# Side-chain replacements in a nanobody designed against YoeB

The starting design is a 113-residue nanobody (VHH) modelled against a helix-and-strand surface of the endoribonuclease YoeB from Cyanobacteriota. All structures and binding outcomes described here come from computation rather than measurement.

Target sequence, possibly a single domain of the protein: MPKGKKRKNKKQPPSSESNQPSSYSLAPVFHEQFKEDLRWWAANNQKIYDKVFDLIEDILDGDPFTGKGHPEPLKYMNYSGVWSRRIDQEHRIVYRVHNQKIHFLQGRYHY

Starting binder sequence: QVQLVESGGGLVQPGRSLRLSCAASGYTISREMMAWYRQAPGKQRELVASILIGGTTYYADSVKGRFTISRDNGKNTVYLQMNSLKPEDTAVYYCNVVFYDYWGQGTQVTVSS

Predicted structure:
């Protein structure tokens, strides 16, 4: 089913954004597991595939710690800066903000 | 069969501009994250710019303000406008479908007096 042709990520008028601190420039790093998960969604559930991209854009275009999908820090292993965004009840995007990069680690399942 | 064909490279003097094109065939790129990478002799391939479905872009610090990535979904093509070229931009430039690892063969850009 074709997604609506609106690319309306930034229909925002708030001048308060013009007063914010310097913008972030964080390079994305897509790990192999994340790519496999995204390809799995492309083959098995186009609606979730589209949702995952919407979340990726939100993470990259804005503050990686706030926004869509109920951002939540994860106390996971010895790593700091690991967060999740909710895709649905069963699935999360797991990512890490580290050394001026955003590492997309996983896009399927909920541990 | 998926093909990505880069074009528009060449030899130019510092300060000049080039526009690279990446035409895709056998695969529709309109719903893909697309990227340009470059590899200079003796160096690792590096990300130059990327563009997501929704139009969000990323640029490496070394090219910000000089390079612009764009796409024309009607032509199934991605572009890299490269302005104010410097000798350190000399590299083979590759087009890439990020999540499927489809790569073009590359186009050479040489910036030299």
């Amino acid at each position: 089913m074709p997604k609506g042709k609106k690319r309306k990520n930034k229909k925002q008028p708030p001048s308060s954004e013009s007063n914010q601190p310097s913008s972030y420039s964080l390079a994305p790093v897509f790990h192999e597991q994340f790519k496999e998960d995204l390809r799995w969604w492309a083959a098995n559930n186009q609606k979730i595939y589209d949702k995952v991209f919407d979340l990726i854009e939100d993470i990259l275009d804005g503050d990686p710690f706030t926004g869509k999908g109920h951002p939540e820090p994860l106390k996971y292993m010895n790593y700091s800066g690991v967060w999740s965004r909710r895709i649905d009840q069963e699935h999360r995007i797991v990512y890490r903000v580290h050394n001026q990069k955003i590492h997309f680690l996983q896009g399927r399942y909920h541990y | 069969q998926v093909q990505l064909v880069e074009s528009g490279g060449g030899l130019v003097q510092p300060g000049r501009s080039l526009r690279l094109s990446c035409a895709a065939s056998g695969y529709t790129i309109s719903r893909e994250m697309m990227a340009w990478y470059r590899q200079a002799p003796g160096k690792q391939r590096e990300l130059v710019a990327s563009i997501l479905i929704g139009g969000t872009t990323y640029y490496a610090d070394s090219v910000k303000g000089r390079f612009t990535i764009s796409r024309d979904n009607g032509k199934n093509t991605v572009y890299l406008q490269m302005n104010s070229l410097k000798p350190e931009d000399t590299a083979v430039y590759y087009c890439n479908v990020v999540f499927y690892d489809y790569w073009g063969q590359g186009t050479q850009v040489t910036v030299s007096s």

Residues are numbered sequentially along each chain, without an antibody numbering scheme. In CDR1 of the binder, Arg31 forms a salt bridge with target Asp50, and Met33 lies against target Phe30. CDR2 covers the helical stretch from target Phe53 to Asp61, while its Tyr58 rests on target Pro28 in a strand. In CDR3, Phe99 sits among hydrophobic target side chains, Tyr100 leans on target Arg39, and Asp101 pairs with target Lys35.

Every replacement is made in the binder, and each variant is compared with the running best, initially the starting design.

## CDR2 and CDR3 on the hydrophobic surface

In the Tyr58Phe variant, the binder's predicted hold on the target is weaker. Tyr58 packs against target Pro28, and the replacement removes only its hydroxyl group. The variant yields no reliable bound model, so contacts cannot explain the loss, and it is set aside.

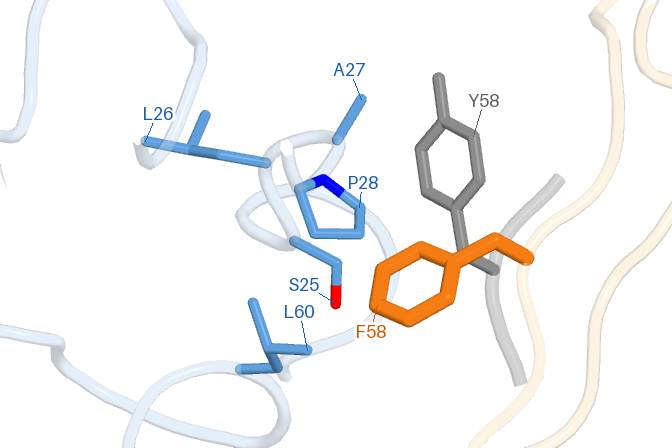
Tyr58Phe beside target Leu26, Ala27 and Pro28, with the old side chain in gray, the new one in orange and target residues in blue. In every panel, a dashed line is a polar contact in that particular model; the discussion ignores those that don't recur across predictions.

In essence, Phe99Tyr pushes predicted binding downward. Binder Phe99 touches target Phe30, Phe34, Leu38 and Phe53, and its backbone hydrogen-bonds to target Arg39. The tyrosine variant cannot be placed with confidence. An added hydroxyl may be hard to accommodate in such nonpolar surroundings, and the starting design remains the running best.

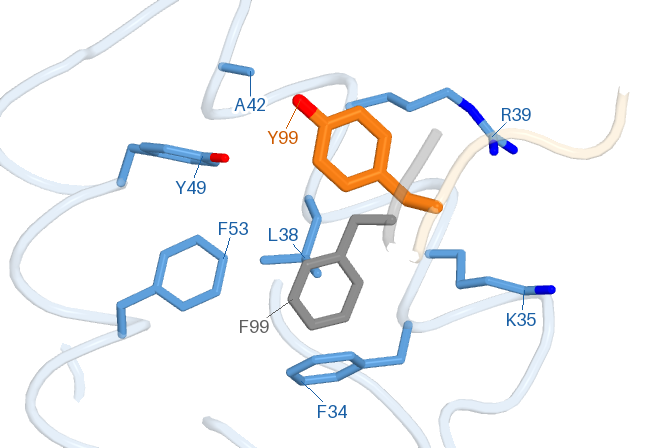
Phe99Tyr with target Phe34, Leu38, Arg39 and Phe53.

The likely effect of Phe99Val is that binding gets much stronger. Valine gives up the contacts with target Phe30 and Phe34 but keeps Leu38, Phe53 and the backbone bond to Arg39. Elsewhere, binder Met33 reaches target Phe53, framework Leu47 meets target Pro28, and the backbone of binder Thr56 bonds to target Glu57, although binder Arg31 loses its backbone bond to target Tyr49. The smaller side chain may let the whole nanobody settle more closely. This variant becomes the running best.

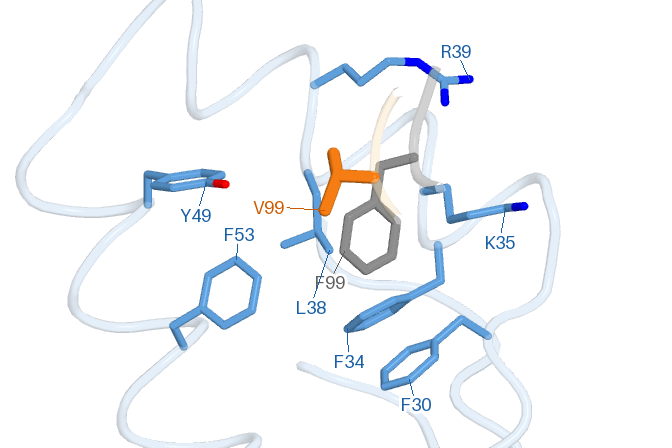
Phe99Val with target Phe30, Phe34, Leu38, Arg39 and Phe53.

Provided Leu52Phe is present, the binder's hold is expected to tighten. Leucine at this CDR2 position lies against target Ile56, Glu57 and Leu60. Phenylalanine retains these and extends to target Phe30 and Phe53, apparently filling more of the hydrophobic patch between strand and helix. It is carried forward together with Val99.

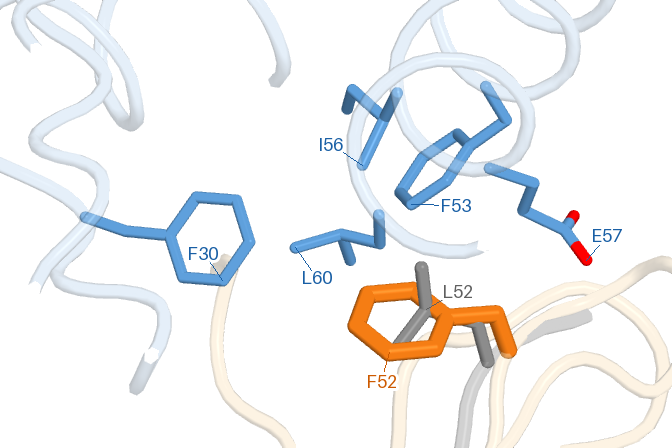
Leu52Phe with target Phe30, Phe53, Ile56, Glu57 and Leu60.

## The target strand around Pro28

In the Tyr58Ser variant, the modelled hold is far weaker. In the running best, binder Tyr58 lies along target Leu26, Ala27 and Pro28, a stretch that serine only grazes. A new hydrogen bond from binder Lys64 to the backbone of target Ser25 does not appear to offset the lost packing, and the variant is dropped.

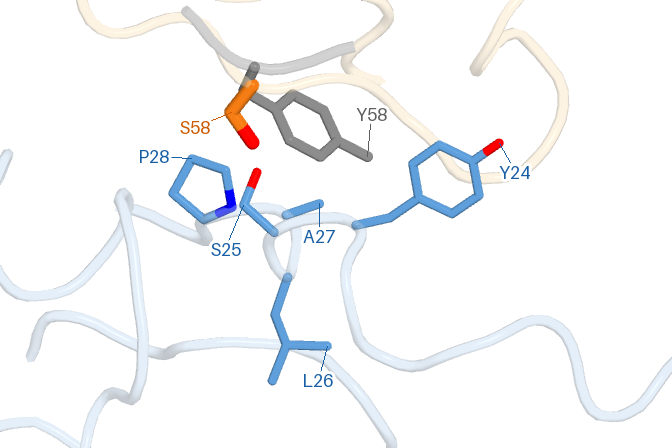
Tyr58Ser with target Ser25, Leu26, Ala27 and Pro28.

Tyr58Asn drives predicted binding sharply downward. Asparagine hydrogen-bonds to the backbone of target Leu26 and still touches Pro28, but it no longer packs on Leu26 or Ala27, and binder Thr56 loses contact with target Asp61. A polar bond seems a poor substitute for a broad ring here, so Tyr58 stays.

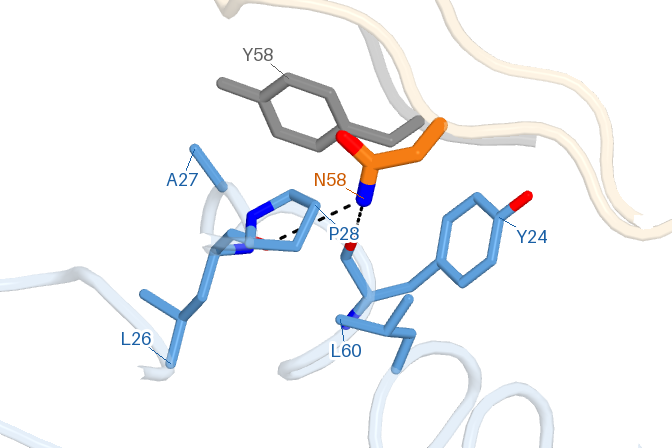
Tyr58Asn with target Leu26, Ala27 and Pro28.

The likely effect of Tyr58Phe, now on the Leu52Phe/Phe99Val background, is that binding gets neither stronger nor weaker. Phenylalanine covers target Leu26, Ala27 and Pro28 just as tyrosine does. The ring thus appears sufficient in this setting, although the same replacement fares worse in the starting design. The running best is unchanged.

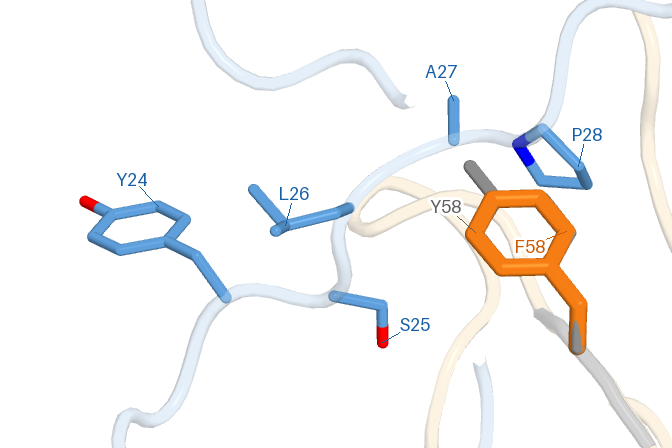
Tyr58Phe with target Leu26, Ala27 and Pro28.

## CDR3 beside target Leu38 and Arg39

With Val99Tyr present, the binder's hold is predicted to loosen greatly. Valine at this stage packs against target Leu38 and Arg39 and keeps its backbone bond to the latter, whereas tyrosine again gives no dependable bound model. Since valine also outperforms phenylalanine, the site probably has too little room for an aromatic ring. Val99 is retained.

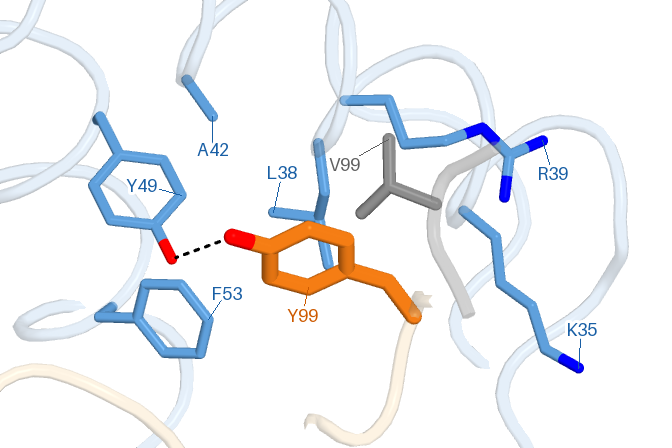
Val99Tyr with target Leu38, Arg39 and Phe53.

In the Tyr100Asn variant, the computed hold is weaker. Both side chains pack against target Arg39, so the contacts do not account for the difference. The shorter asparagine may simply offer the arginine less surface, and it is not adopted.

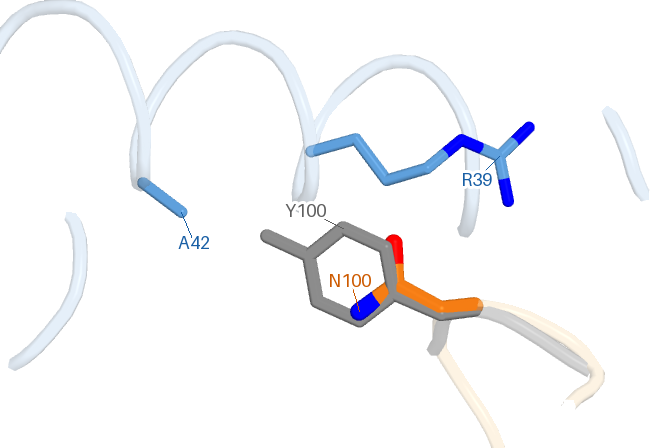
Tyr100Asn with target Arg39 and Ala42.

## CDR2 along the helix bearing target Glu57

Phe52Tyr leaves predicted binding essentially where it is. Tyrosine keeps the contacts with target Phe30, Ile56, Glu57 and Leu60 but loses the one with Phe53. Its hydroxyl makes no evident hydrogen bond to the target, and the running best keeps Phe52.

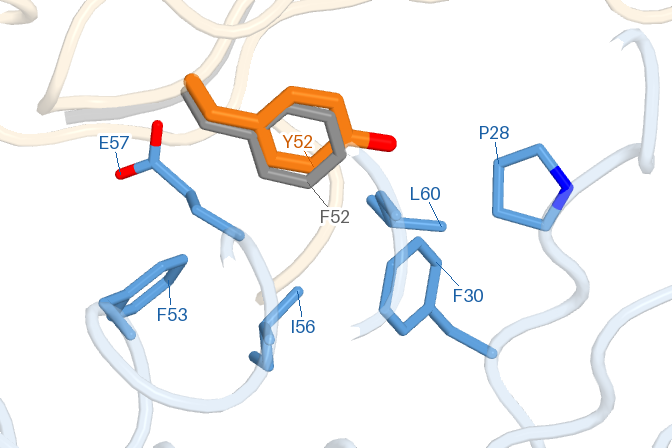
Phe52Tyr with target Phe30, Phe53, Ile56, Glu57 and Leu60.

The expected effect of Gly54His is that binding gets stronger. Binder Gly54 offers only a backbone hydrogen bond to target Glu57. Histidine preserves it, packs against target Phe53, Asp54 and Glu57, and hydrogen-bonds to target Asp54 and the backbone of target Asp50. The backbone of neighboring binder Ile53 also gains a bond to target Glu57. A ring able to donate hydrogen bonds plausibly suits this acidic helix face, and His54 joins Phe52 and Val99 in the running best.

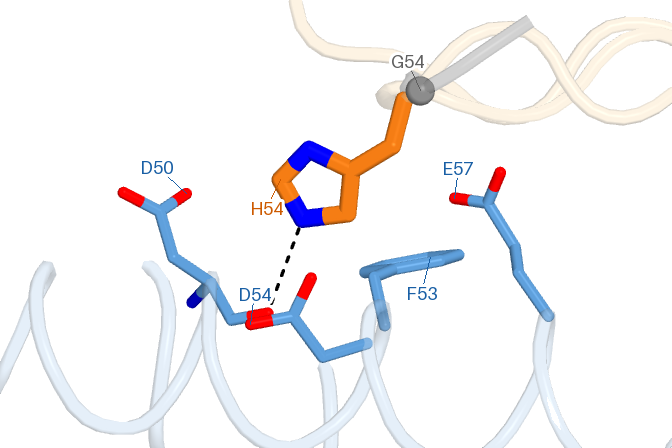
Gly54His with target Asp50, Phe53, Asp54 and Glu57.

## The hydrophobic patch and its borders

Once Asp101Trp is present, the modelled hold loosens. Binder Asp101 forms a salt bridge with target Lys35 but also lies near the like-charged target Glu32. Tryptophan removes both interactions and merely brushes Lys35. Its large ring seems to find little to pack against at this charged edge, and it is discarded.

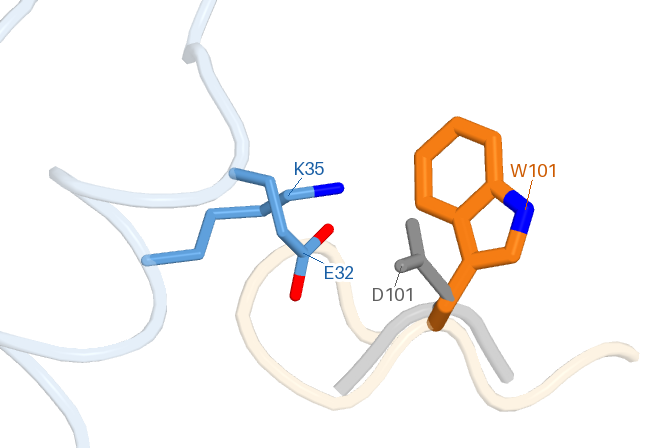
Asp101Trp with target Glu32 and Lys35.

In the Tyr58Phe variant of the design carrying His54, the predicted hold is about the same. Tyrosine now spans target Ser25 through Pro28, while phenylalanine touches only Ala27 and Pro28. Covering the strand residues with a ring appears to be enough on this background. Tyr58 remains in place.

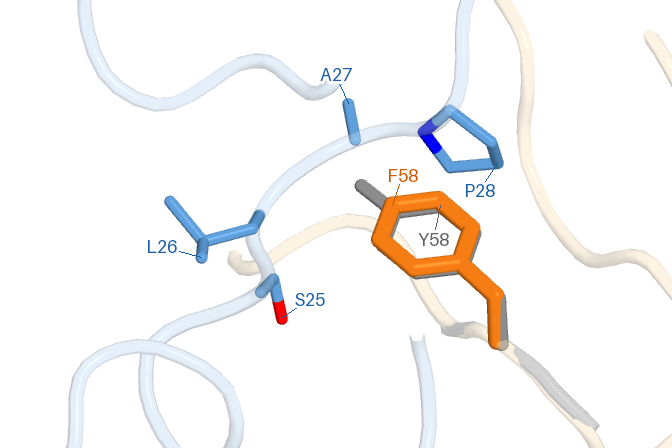
Tyr58Phe with target Ser25, Leu26, Ala27 and Pro28.

Overall, Ile53Pro moves computed binding in neither direction. Binder Ile53 packs on target Tyr49 and Phe53 and bonds to Glu57 through its backbone. Proline, which has no amide hydrogen to donate, keeps only the contact with target Phe53. Meanwhile, binder Glu32 gains a hydrogen bond to target Tyr49 as binder Arg31 loses its own, which had re-formed in the running best. The changes may roughly balance, and proline is not carried forward.

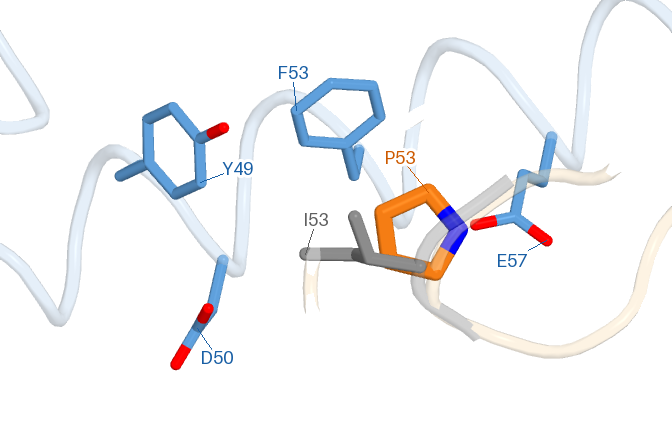
Ile53Pro with target Tyr49, Phe53 and Glu57.

The likely effect of Val98Ile is that binding gets weaker. In the running best, this CDR3 valine makes only glancing contact with target Phe30 and Lys35. Isoleucine packs properly on Phe30, and binder Met33 gains target Ile56. However, binder Arg31 and Ile53 both lose their contacts with target Tyr49, and binder Phe52 parts from target Phe53. The extra bulk may shift the other loops off the helix, so Val98 stays.

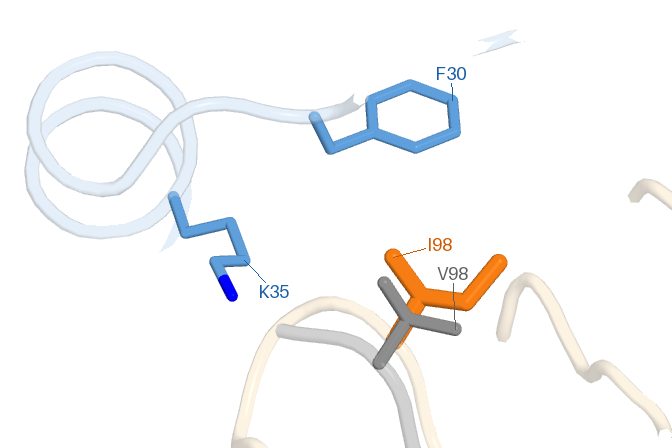
Val98Ile with target Phe30 and Lys35.

With Phe52Tyr placed alongside His54, the binder's hold is predicted to stay much as it is. Tyrosine here reproduces the contacts of phenylalanine with target Phe30, Phe53, Ile56, Glu57 and Leu60, though binder Tyr58 loses target Leu26. Either ring seems to serve, and Phe52 is kept.

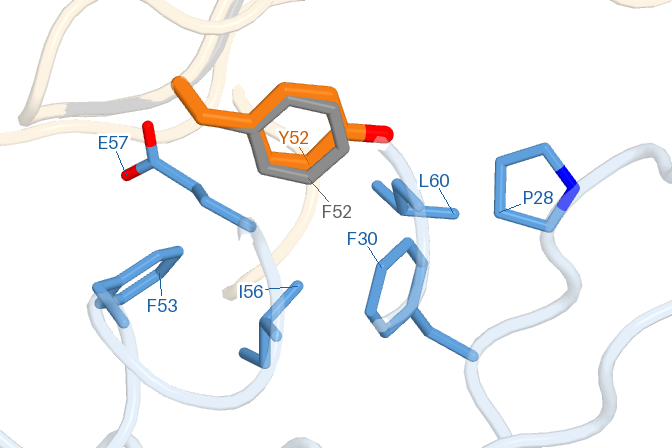
Phe52Tyr with target Phe30, Phe53, Ile56, Glu57 and Leu60.

In the Asp101Gly variant, the expected hold is essentially unchanged. Glycine makes no persistent contact with the target, giving up the salt bridge to Lys35 along with the repulsion from target Glu32. These may nearly cancel, which suggests that the tryptophan penalty comes from bulk rather than from the lost charge. The running best retains Asp101.

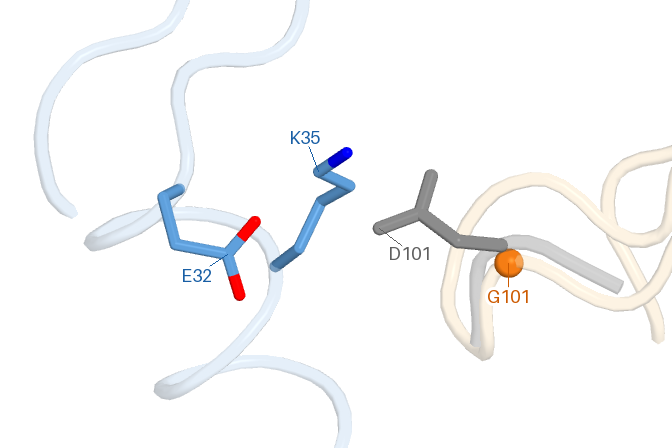
Asp101Gly with target Glu32 and Lys35.

Tyr100Arg has little net effect on predicted binding. Arginine packs against target Arg39 as tyrosine does, despite the shared positive charge. Arginine side chains can stack through their flat guanidinium groups, so a long side chain with a planar end may supply what asparagine does not. Tyr100 is kept.

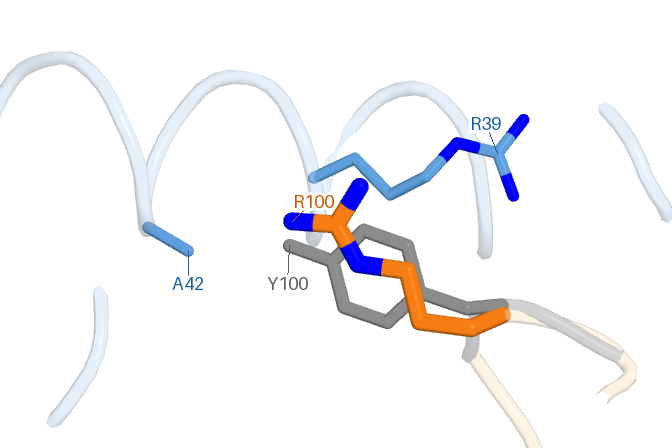
Tyr100Arg with target Arg39 and Ala42.

## The resulting interface

The best design overall is Leu52Phe/Gly54His/Phe99Val. Its interface is modelled with confidence, and it is predicted to bind far better than the starting design.

Final binder sequence: QVQLVESGGGLVQPGRSLRLSCAASGYTISREMMAWYRQAPGKQRELVASIFIHGTTYYADSVKGRFTISRDNGKNTVYLQMNSLKPEDTAVYYCNVVVYDYWGQGTQVTVSS

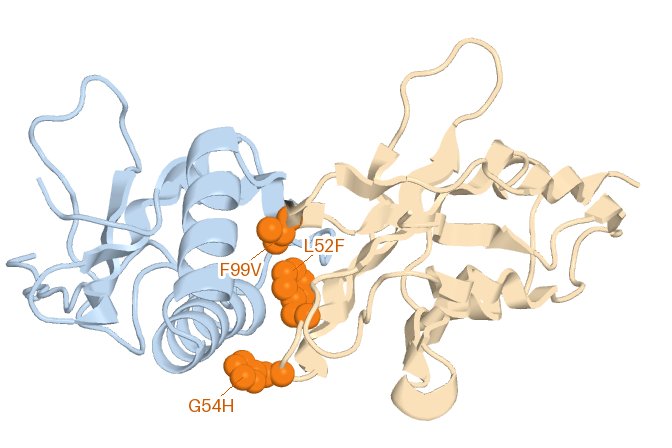
The whole final complex, with the target in pale blue, the binder in pale orange and side chains that differ from the start as orange spheres.

The predictions favor a binder whose CDR2 carries much of the interface. Position 52 prefers phenylalanine or tyrosine over the hydrophobic patch formed by target Phe30, Phe53, Ile56 and Leu60. Histidine at binder position 54 engages target Asp50 and Asp54, while the backbone of binder residues 53 to 56 hydrogen-bonds to target Glu57. Position 58 needs an aromatic ring over target Ala27 and Pro28, with tyrosine the more consistent choice.

In CDR3, the predictions favor a compact valine at position 99 beside target Leu38, and tyrosine or arginine at position 100 against target Arg39. Position 101 accepts aspartate or glycine. They disfavor aromatic rings at 99, isoleucine at 98, tryptophan at 101, and short polar side chains at 58 and 100.